The target was a DUF952 domain-containing protein from Streptomyces.

Target sequence: MIFHVVPLDDWLLAPDRPYSPRVLAEDGFIPCTADEQHALAVADTRFRAAVGPVMALMIDEQRLDARVRWEPAPLIYGRVNRSAVAGMLEVRRDAEGRALALALWS

Starting minibinder sequence: SIERERERLERRLDEAYEDLVRFAKENSGDPNPPFDFKEDWSGKQKAELTRLIREFRSIVAELKALA

Computed backbone of the complex, before any changes:
């Protein structure tokens, strides 16, 4: 299981197509983390100003169509087929946008 | 006044998120990611998720405009 932090609004942009964030177009890969602790750190350092809920996607590498490389963190080299997303965790944030915890969504 | 509008929009966004979550729980039963369209949904179910997403995203856009 690998994790990708995304504002919910960005996830909802094209809910009927493979997930293709701006960073994929800009950098050529989707940055992920190997665990929840590092995902929380990414949320805290890169997403403090995000409007609305911030999520950590739980991505199953075995269901992913795109290639994953570990350098040393996992990087997805392509769009994420939605069937590869096993679930989501919600980033609990304080009023300043600090990432405090990941909560099981469902 | 801007702060009052921001607070009102944030409450509206919380409600829209809760509606999305409720819809997903009532209509999914699926381990796939929440807020995605399911192939076996009726046109009514797909239309309702579309409406909930549009409401959510509209409120996010209003909040971003206040920033």

All structures and changes in binding were computed, and none was checked by experiment.

## Round 1

The binder received two substitutions, Leu20 to Phe in helix 1 and Ile53 to Tyr in helix 2. Leu20 had only grazed target Leu12, while Ile53 had rested against target Leu12 and Pro15. Predicted affinity decreased sharply, and the starting design remained the running best. Phe20 reached target Leu8 and Leu12, and Tyr53 kept the isoleucine's partners, but binder Pro34 lost target Met88. The larger rings may have shifted the fit, although the contacts did not explain so large a loss.

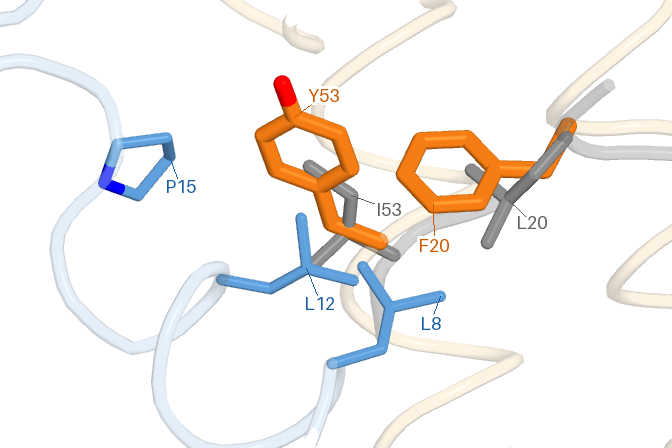
Ile53 to Tyr and Leu20 to Phe beside target Leu8, Leu12 and Pro15, with old side chains gray, new ones orange and target residues blue. In every panel, a dashed line is a polar contact in that particular model; the discussion ignores those that don't recur across predictions.

## Round 2

Binder helix 2 was changed by Phe56 to Trp and Leu63 to Phe. Phe56 had sat against target Leu8, Asp9, Leu12 and Pro53, and Leu63 against target Val51. The variant scored far below the running best and could not be placed reliably on the target. Both substitutions added bulk while staying hydrophobic, which suggested limited room at one or both sites.

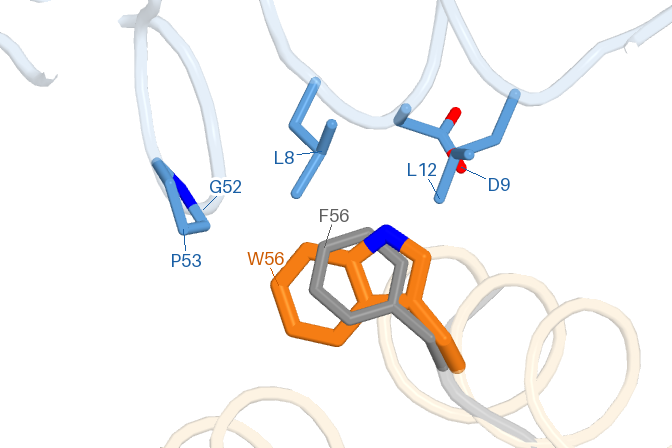
Phe56 to Trp, overlaid on the earlier pose, with target Leu8, Asp9, Leu12 and Pro53.

## Round 3

Phe35 to Glu, in the loop between the binder's helices, was combined with Phe56 to Arg. Both rings had contacted target Leu8 and Leu12, and Phe35 had also met target Met88 and Trp105. Predicted binding was greatly reduced, and no dependable binding geometry emerged. Charged groups are costly to remove from water, so they were probably poor replacements on this largely nonpolar surface.

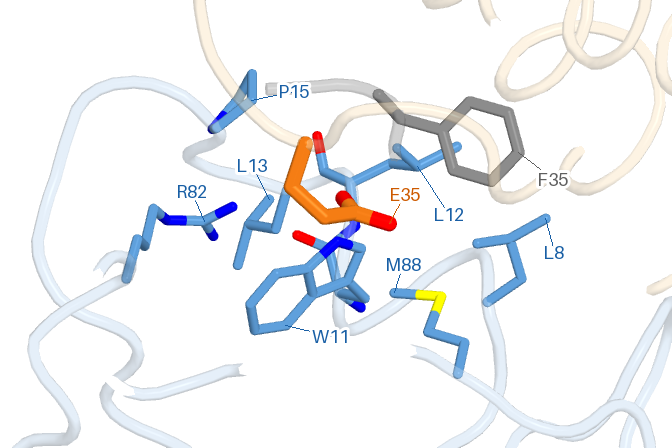
Phe35 to Glu, superimposed on the earlier pose, near target Leu8, Trp11, Leu12 and Met88.

## Round 4

This round paired Pro34 to Trp in the binder's loop with Arg57 to Glu in helix 2. Pro34 had touched target Met88 and Trp105. Arg57 had formed a salt bridge with target Asp9, hydrogen-bonded to its backbone and lain against target Leu12 and Leu13. A large decrease in predicted affinity followed, and the binder's placement became uncertain. Glu57 may have repelled target Asp9, and the tryptophan may have distorted the loop.

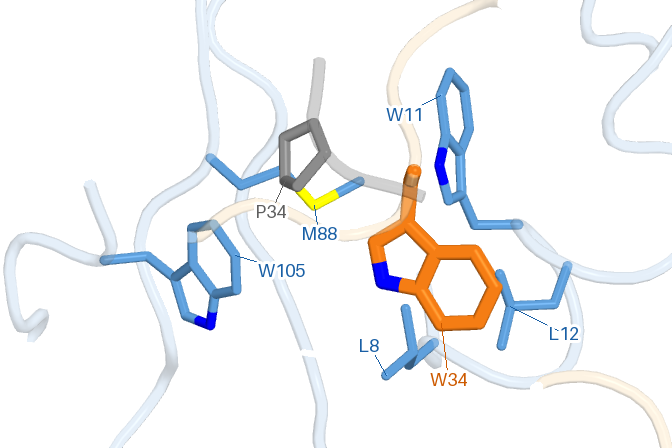
Pro34 to Trp, overlaid on the earlier pose, near target Trp11, Met88 and Trp105.

## Round 5

The binder substitutions were Leu20 to Glu, at the edge of target Leu12, and Phe35 to Val, replacing the ring that met target Leu8, Leu12, Met88 and Trp105. The design scored far below the running best. No reliable complex was obtained. Valine may have been too short for the site, and glutamate may have brought a charge too near nonpolar residues.

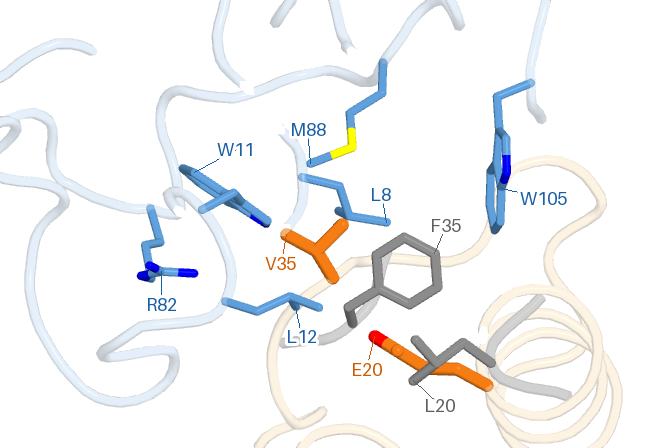
Phe35 to Val and Leu20 to Glu, laid onto the earlier pose, with target Leu8, Leu12, Met88 and Trp105.

## Round 6

Leu20 to Tyr was tested with Lys64 to Arg, near the end of binder helix 2. Leu20 had brushed target Leu12, and Lys64 had paired with target Asp9 and touched target Val51. Predicted binding was reduced. Arg64 preserved both interactions, while Tyr20 settled against target Leu12 and binder Pro34 again lost target Met88. As in round 1, a ring at position 20 may have disturbed the fit, but its effect was not isolated.

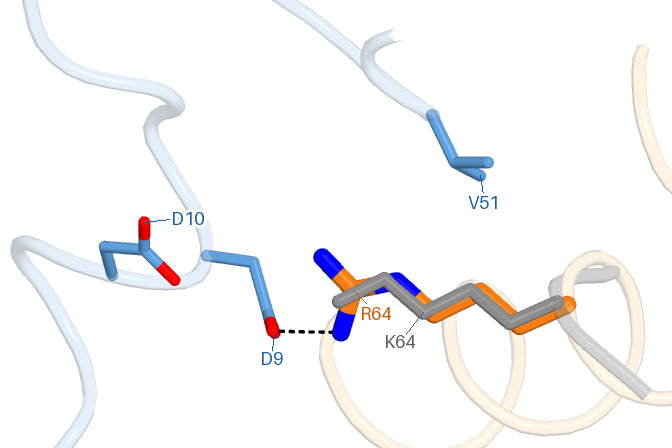
Lys64 to Arg with target Asp9, Asp10 and Val51.

## Round 7

The binder carried Leu20 to Val and, in the loop, Pro33 to Met. The old residues had made marginal contact with target Leu12 and Val85, respectively. Predicted affinity decreased, leaving the starting design as the running best. Met33 lay against target Val85 and Gly87, whereas Val20 had no consistent target partner. The added contact may not have repaid the loss of proline's rigidity or leucine's bulk.

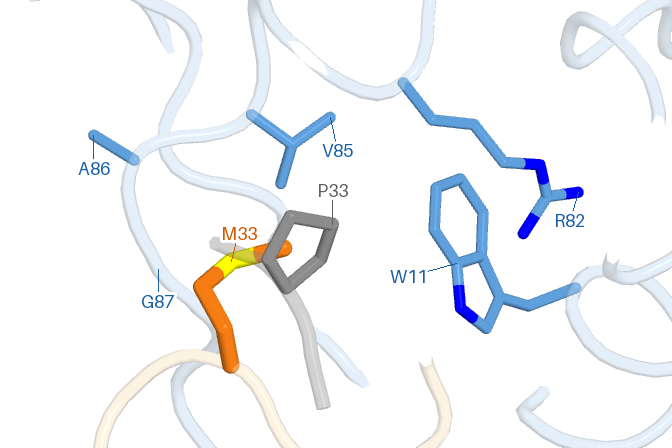
Pro33 to Met near target Val85, Ala86 and Gly87.

## Round 8

Pro34 to Asn and Arg57 to Leu were introduced together. Binder Pro34 had rested on target Met88 and Trp105, and binder Arg57 had engaged target Asp9, Leu12 and Leu13. Predicted binding was improved, and this variant became the running best. The backbone of Asn34 hydrogen-bonded to target Trp11, and binder Asn32 now met target Trp105. Leu57 touched target Asp9 and Leu12 without the salt bridge. Unlike proline, asparagine has a backbone NH and lets the loop adopt more shapes, a plausible source of the gain, although the two substitutions were not separated.

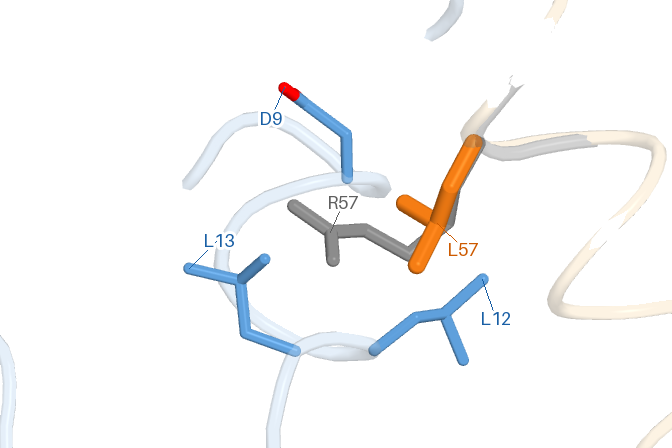
Arg57 to Leu beside target Asp9, Leu12 and Leu13.

## Round 9

Asp36 to Ser in the binder's loop accompanied Leu57 to Arg, a return to the original residue. Asp36 had formed a salt bridge with target Arg82, and Leu57 had contacted target Asp9 and Leu12. The design scored above the running best and replaced it, carrying Asn34, Ser36 and Arg57 forward.

Arg57 recovered its salt bridge and hydrogen bond to target Asp9 and its contact with target Leu13. Ser36 scarcely reached target Arg82, but binder Asn34 gained a hydrogen bond to the backbone of target Val85. The improvement could have come from the restored arginine, a better-seated loop or both.

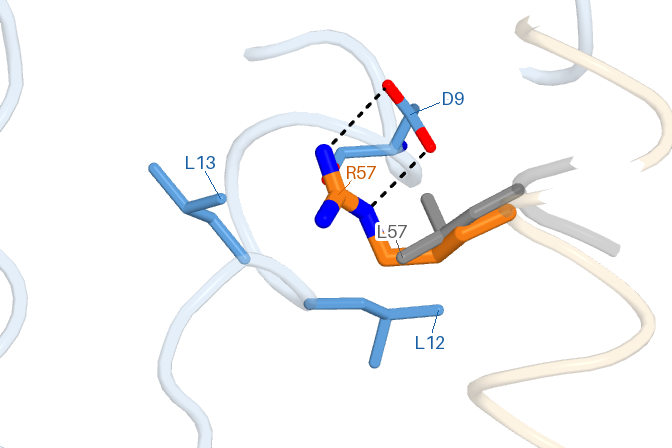
Leu57 to Arg beside target Asp9, Leu12 and Leu13.

## Round 10

The binder was altered by Leu13 to Arg in helix 1 and Arg57 to Lys. The leucine had skimmed target Gly52 and Pro53, and Arg57 had held target Asp9, Leu12 and Leu13. Predicted affinity decreased. Arg13 hydrogen-bonded to the backbone of target Val51, which lost its contact with binder Val60. Lys57 bonded to the backbone of target Leu13 but no longer engaged target Asp9, suggesting that lysine could not reproduce the interactions of arginine's broader charged group.

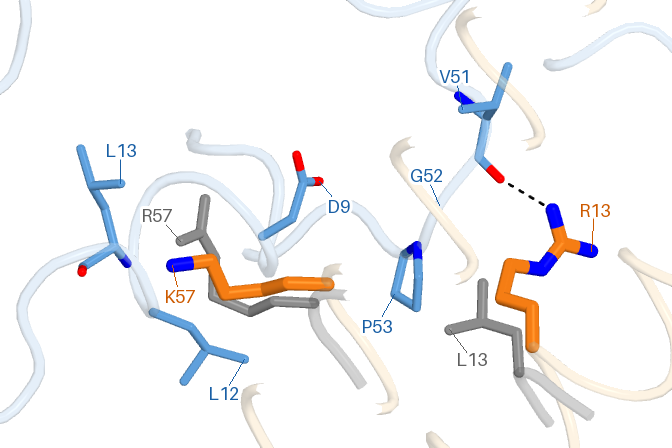
Binder Arg57 to Lys and Leu13 to Arg, with target Asp9, Leu12, Leu13 and Val51.

## Round 11

Phe37 to Val in the loop was combined with Ala67 to Gln at the binder's C terminus. Phe37 had lain against target Pro15 and Asp16, while Ala67 had lacked a stable contact. Predicted binding was essentially unchanged, and neither substitution was kept. Val37 only grazed target Pro15, as Gln67 did target Ala49 and Val51, so the ring's contacts appeared to contribute little.

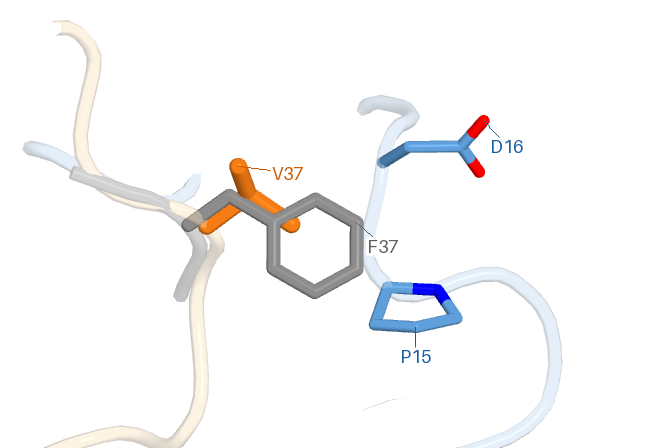
Phe37 to Val with target Pro15 and Asp16.

## Round 12

The binder received Phe35 to Gly and Ile53 to Glu. Phe35 had covered target Leu8, Leu12, Met88 and Trp105, and Ile53 had met target Leu12 and Pro15. Predicted affinity decreased steeply, and the bound position was unresolved. Removing one hydrophobic side chain and replacing another with a charge probably undermined the packing around target Leu12.

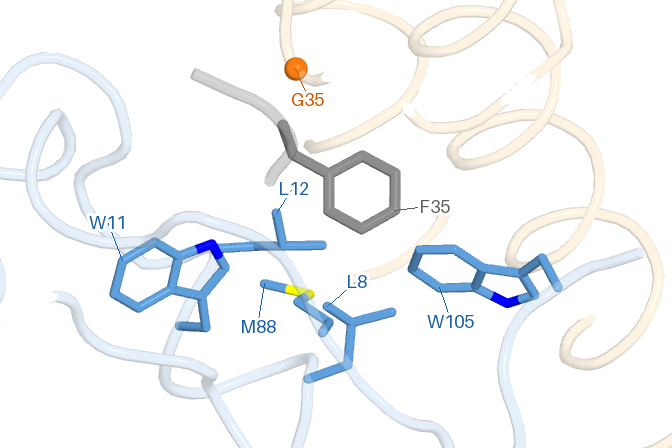
Phe35 to Gly, overlaid on the earlier pose, with target Leu8, Leu12, Met88 and Trp105.

## Round 13

Both substitutions, Arg12 to Glu and Tyr17 to Lys, lay in binder helix 1. Arg12 had made no lasting target contact. Tyr17 had touched target Leu8 and Pro53 and hydrogen-bonded to target Glu90 and Trp105. The variant scored about level with the running best and was not adopted. Glu12 stayed clear of the target, while Lys17 formed a salt bridge with target Glu90 and lay along target Trp105, possibly compensating for the lost ring.

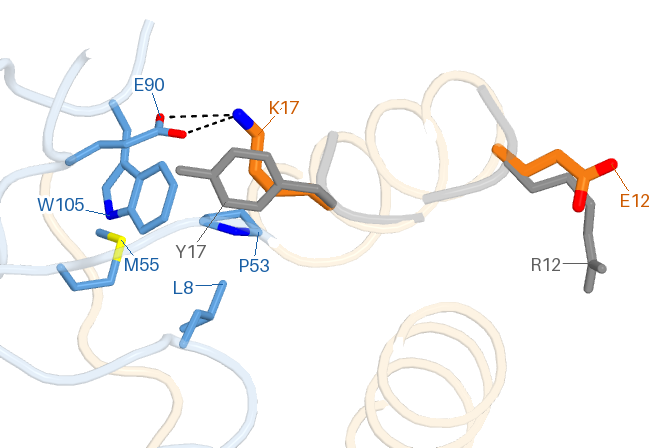
Tyr17 to Lys and Arg12 to Glu, with target Leu8, Pro53, Glu90 and Trp105.

## Round 14

Phe37 to Val was tested again, now with Glu62 to Gln in binder helix 2. Phe37 had contacted target Pro15 and Asp16, and Glu62 had no regular partner on the target. Predicted affinity showed no clear change, and the running best stood. Neither new residue made a persistent target contact, supporting the inference that the ring at position 37 was dispensable.

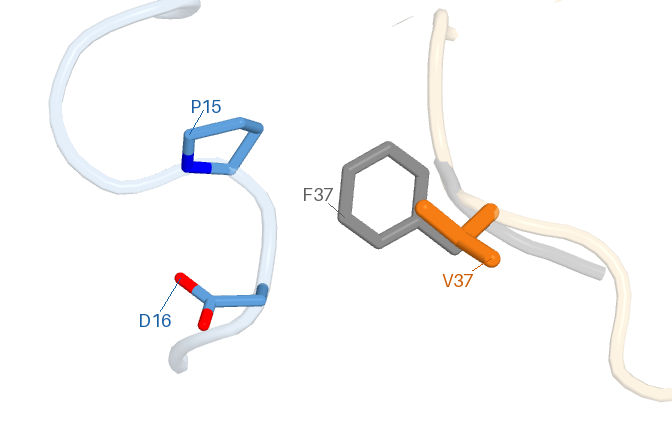
Phe37 to Val near target Pro15 and Asp16.

## Round 15

Adjacent binder loop residues were changed, Phe35 to Asn and Ser36 to Arg. Phe35 had occupied the patch formed by target Leu8, Leu12, Met88 and Trp105, and Ser36 had brushed target Arg82. Predicted binding was strongly reduced. Asn35 left the patch, Arg36 found no stable target partner, and binder Asn34 lost its hydrogen bonds to the backbones of target Arg82 and Val85. The loop had probably lost its hydrophobic anchor, and repulsion between Arg36 and target Arg82 may have contributed.

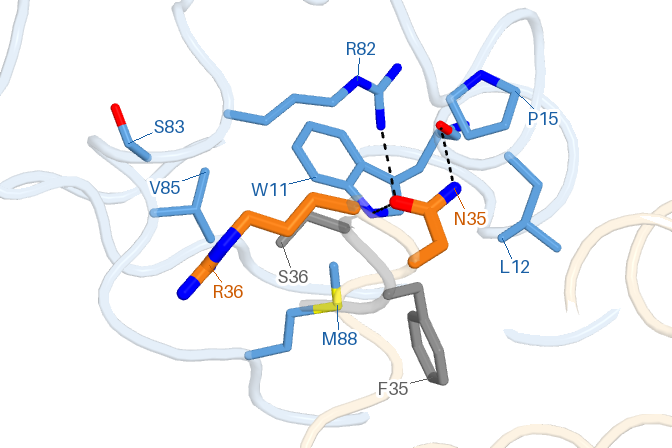
Phe35 to Asn and Ser36 to Arg near target Leu12, Arg82, Val85 and Met88.

## Round 16

Binder helix 1 received Leu13 to Phe and Tyr17 to Asn. The leucine had bordered target Gly52 and Pro53, and the tyrosine had engaged target Leu8, Pro53, Glu90 and Trp105. This design scored far below the running best. Phe13 met target Pro53, but Asn17 retained only a faint contact with target Trp105, and binder Arg57 lost its salt bridge. Unlike lysine, asparagine was probably too short to reach target Glu90, though the added bulk of Phe13 could also have mattered.

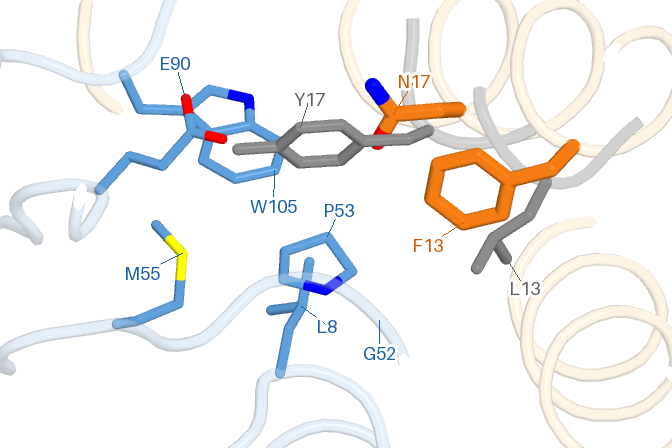
Binder Tyr17 to Asn and Leu13 to Phe, with target Pro53, Glu90 and Trp105.

## Round 17

Lys25 to Val in binder helix 1 was paired with Phe35 to Leu. Both old residues had touched target Trp105, and Phe35 had also met target Leu8, Leu12 and Met88. Predicted binding remained about the same, and the variant was not carried forward. Val25 lost contact with the target, but Leu35 kept all the phenylalanine's partners. Position 35 therefore seemed to need a large hydrophobic side chain, though not necessarily an aromatic one.

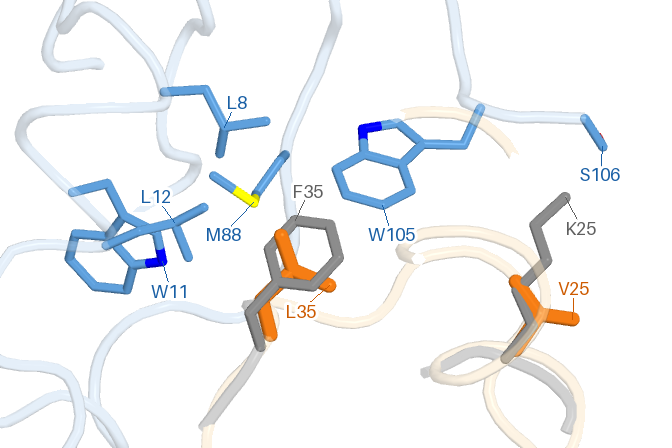
Phe35 to Leu and Lys25 to Val, with target Leu8, Leu12, Met88 and Trp105.

## Final design and target preferences

The best design overall came from round 9. It scored above the starting design, had a confidently predicted interface and differed from the start only by Pro34 to Asn and Asp36 to Ser.

Final sequence: SIERERERLERRLDEAYEDLVRFAKENSGDPNPNFSFKEDWSGKQKAELTRLIREFRSIVAELKALA

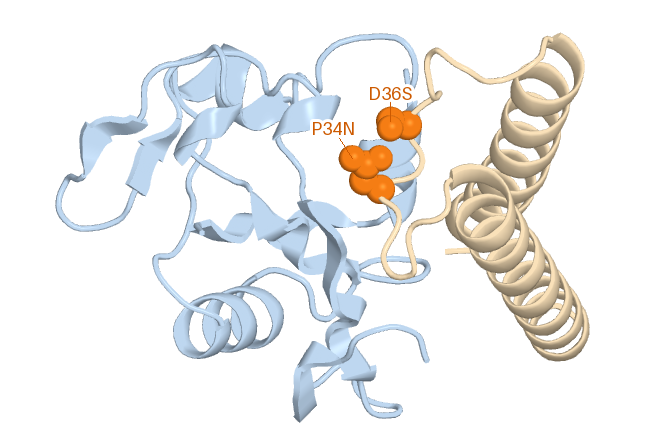
The final complex, with the target pale blue, the binder pale orange and side chains that differ from the start as orange spheres.

The predictions favored close hydrophobic coverage of target Leu8, Leu12, Met88 and Trp105, although paired substitutions left each position's role an inference. Binder position 35 suited Phe or Leu, with Ile53 and Phe56 best left in place. Around this core, the preferred binder had Arg57 paired with target Asp9, and Tyr or Lys at position 17 to reach target Glu90 and Trp105. A loop carrying Asn34 and Ser36 was also favored, with Asn34 hydrogen-bonding to target Trp11, Arg82 and Val85. Binder positions 12, 25, 37, 62 and 67 tolerated the substitutions tried.

The predictions argued against small or polar residues at binder position 35, charges in the hydrophobic core, a short side chain at 17 and an acidic one at 57. Every variant that replaced binder Leu20 or put a bulkier aromatic residue at 34, 53, 56 or 63 scored below the running best, even where it gained contacts.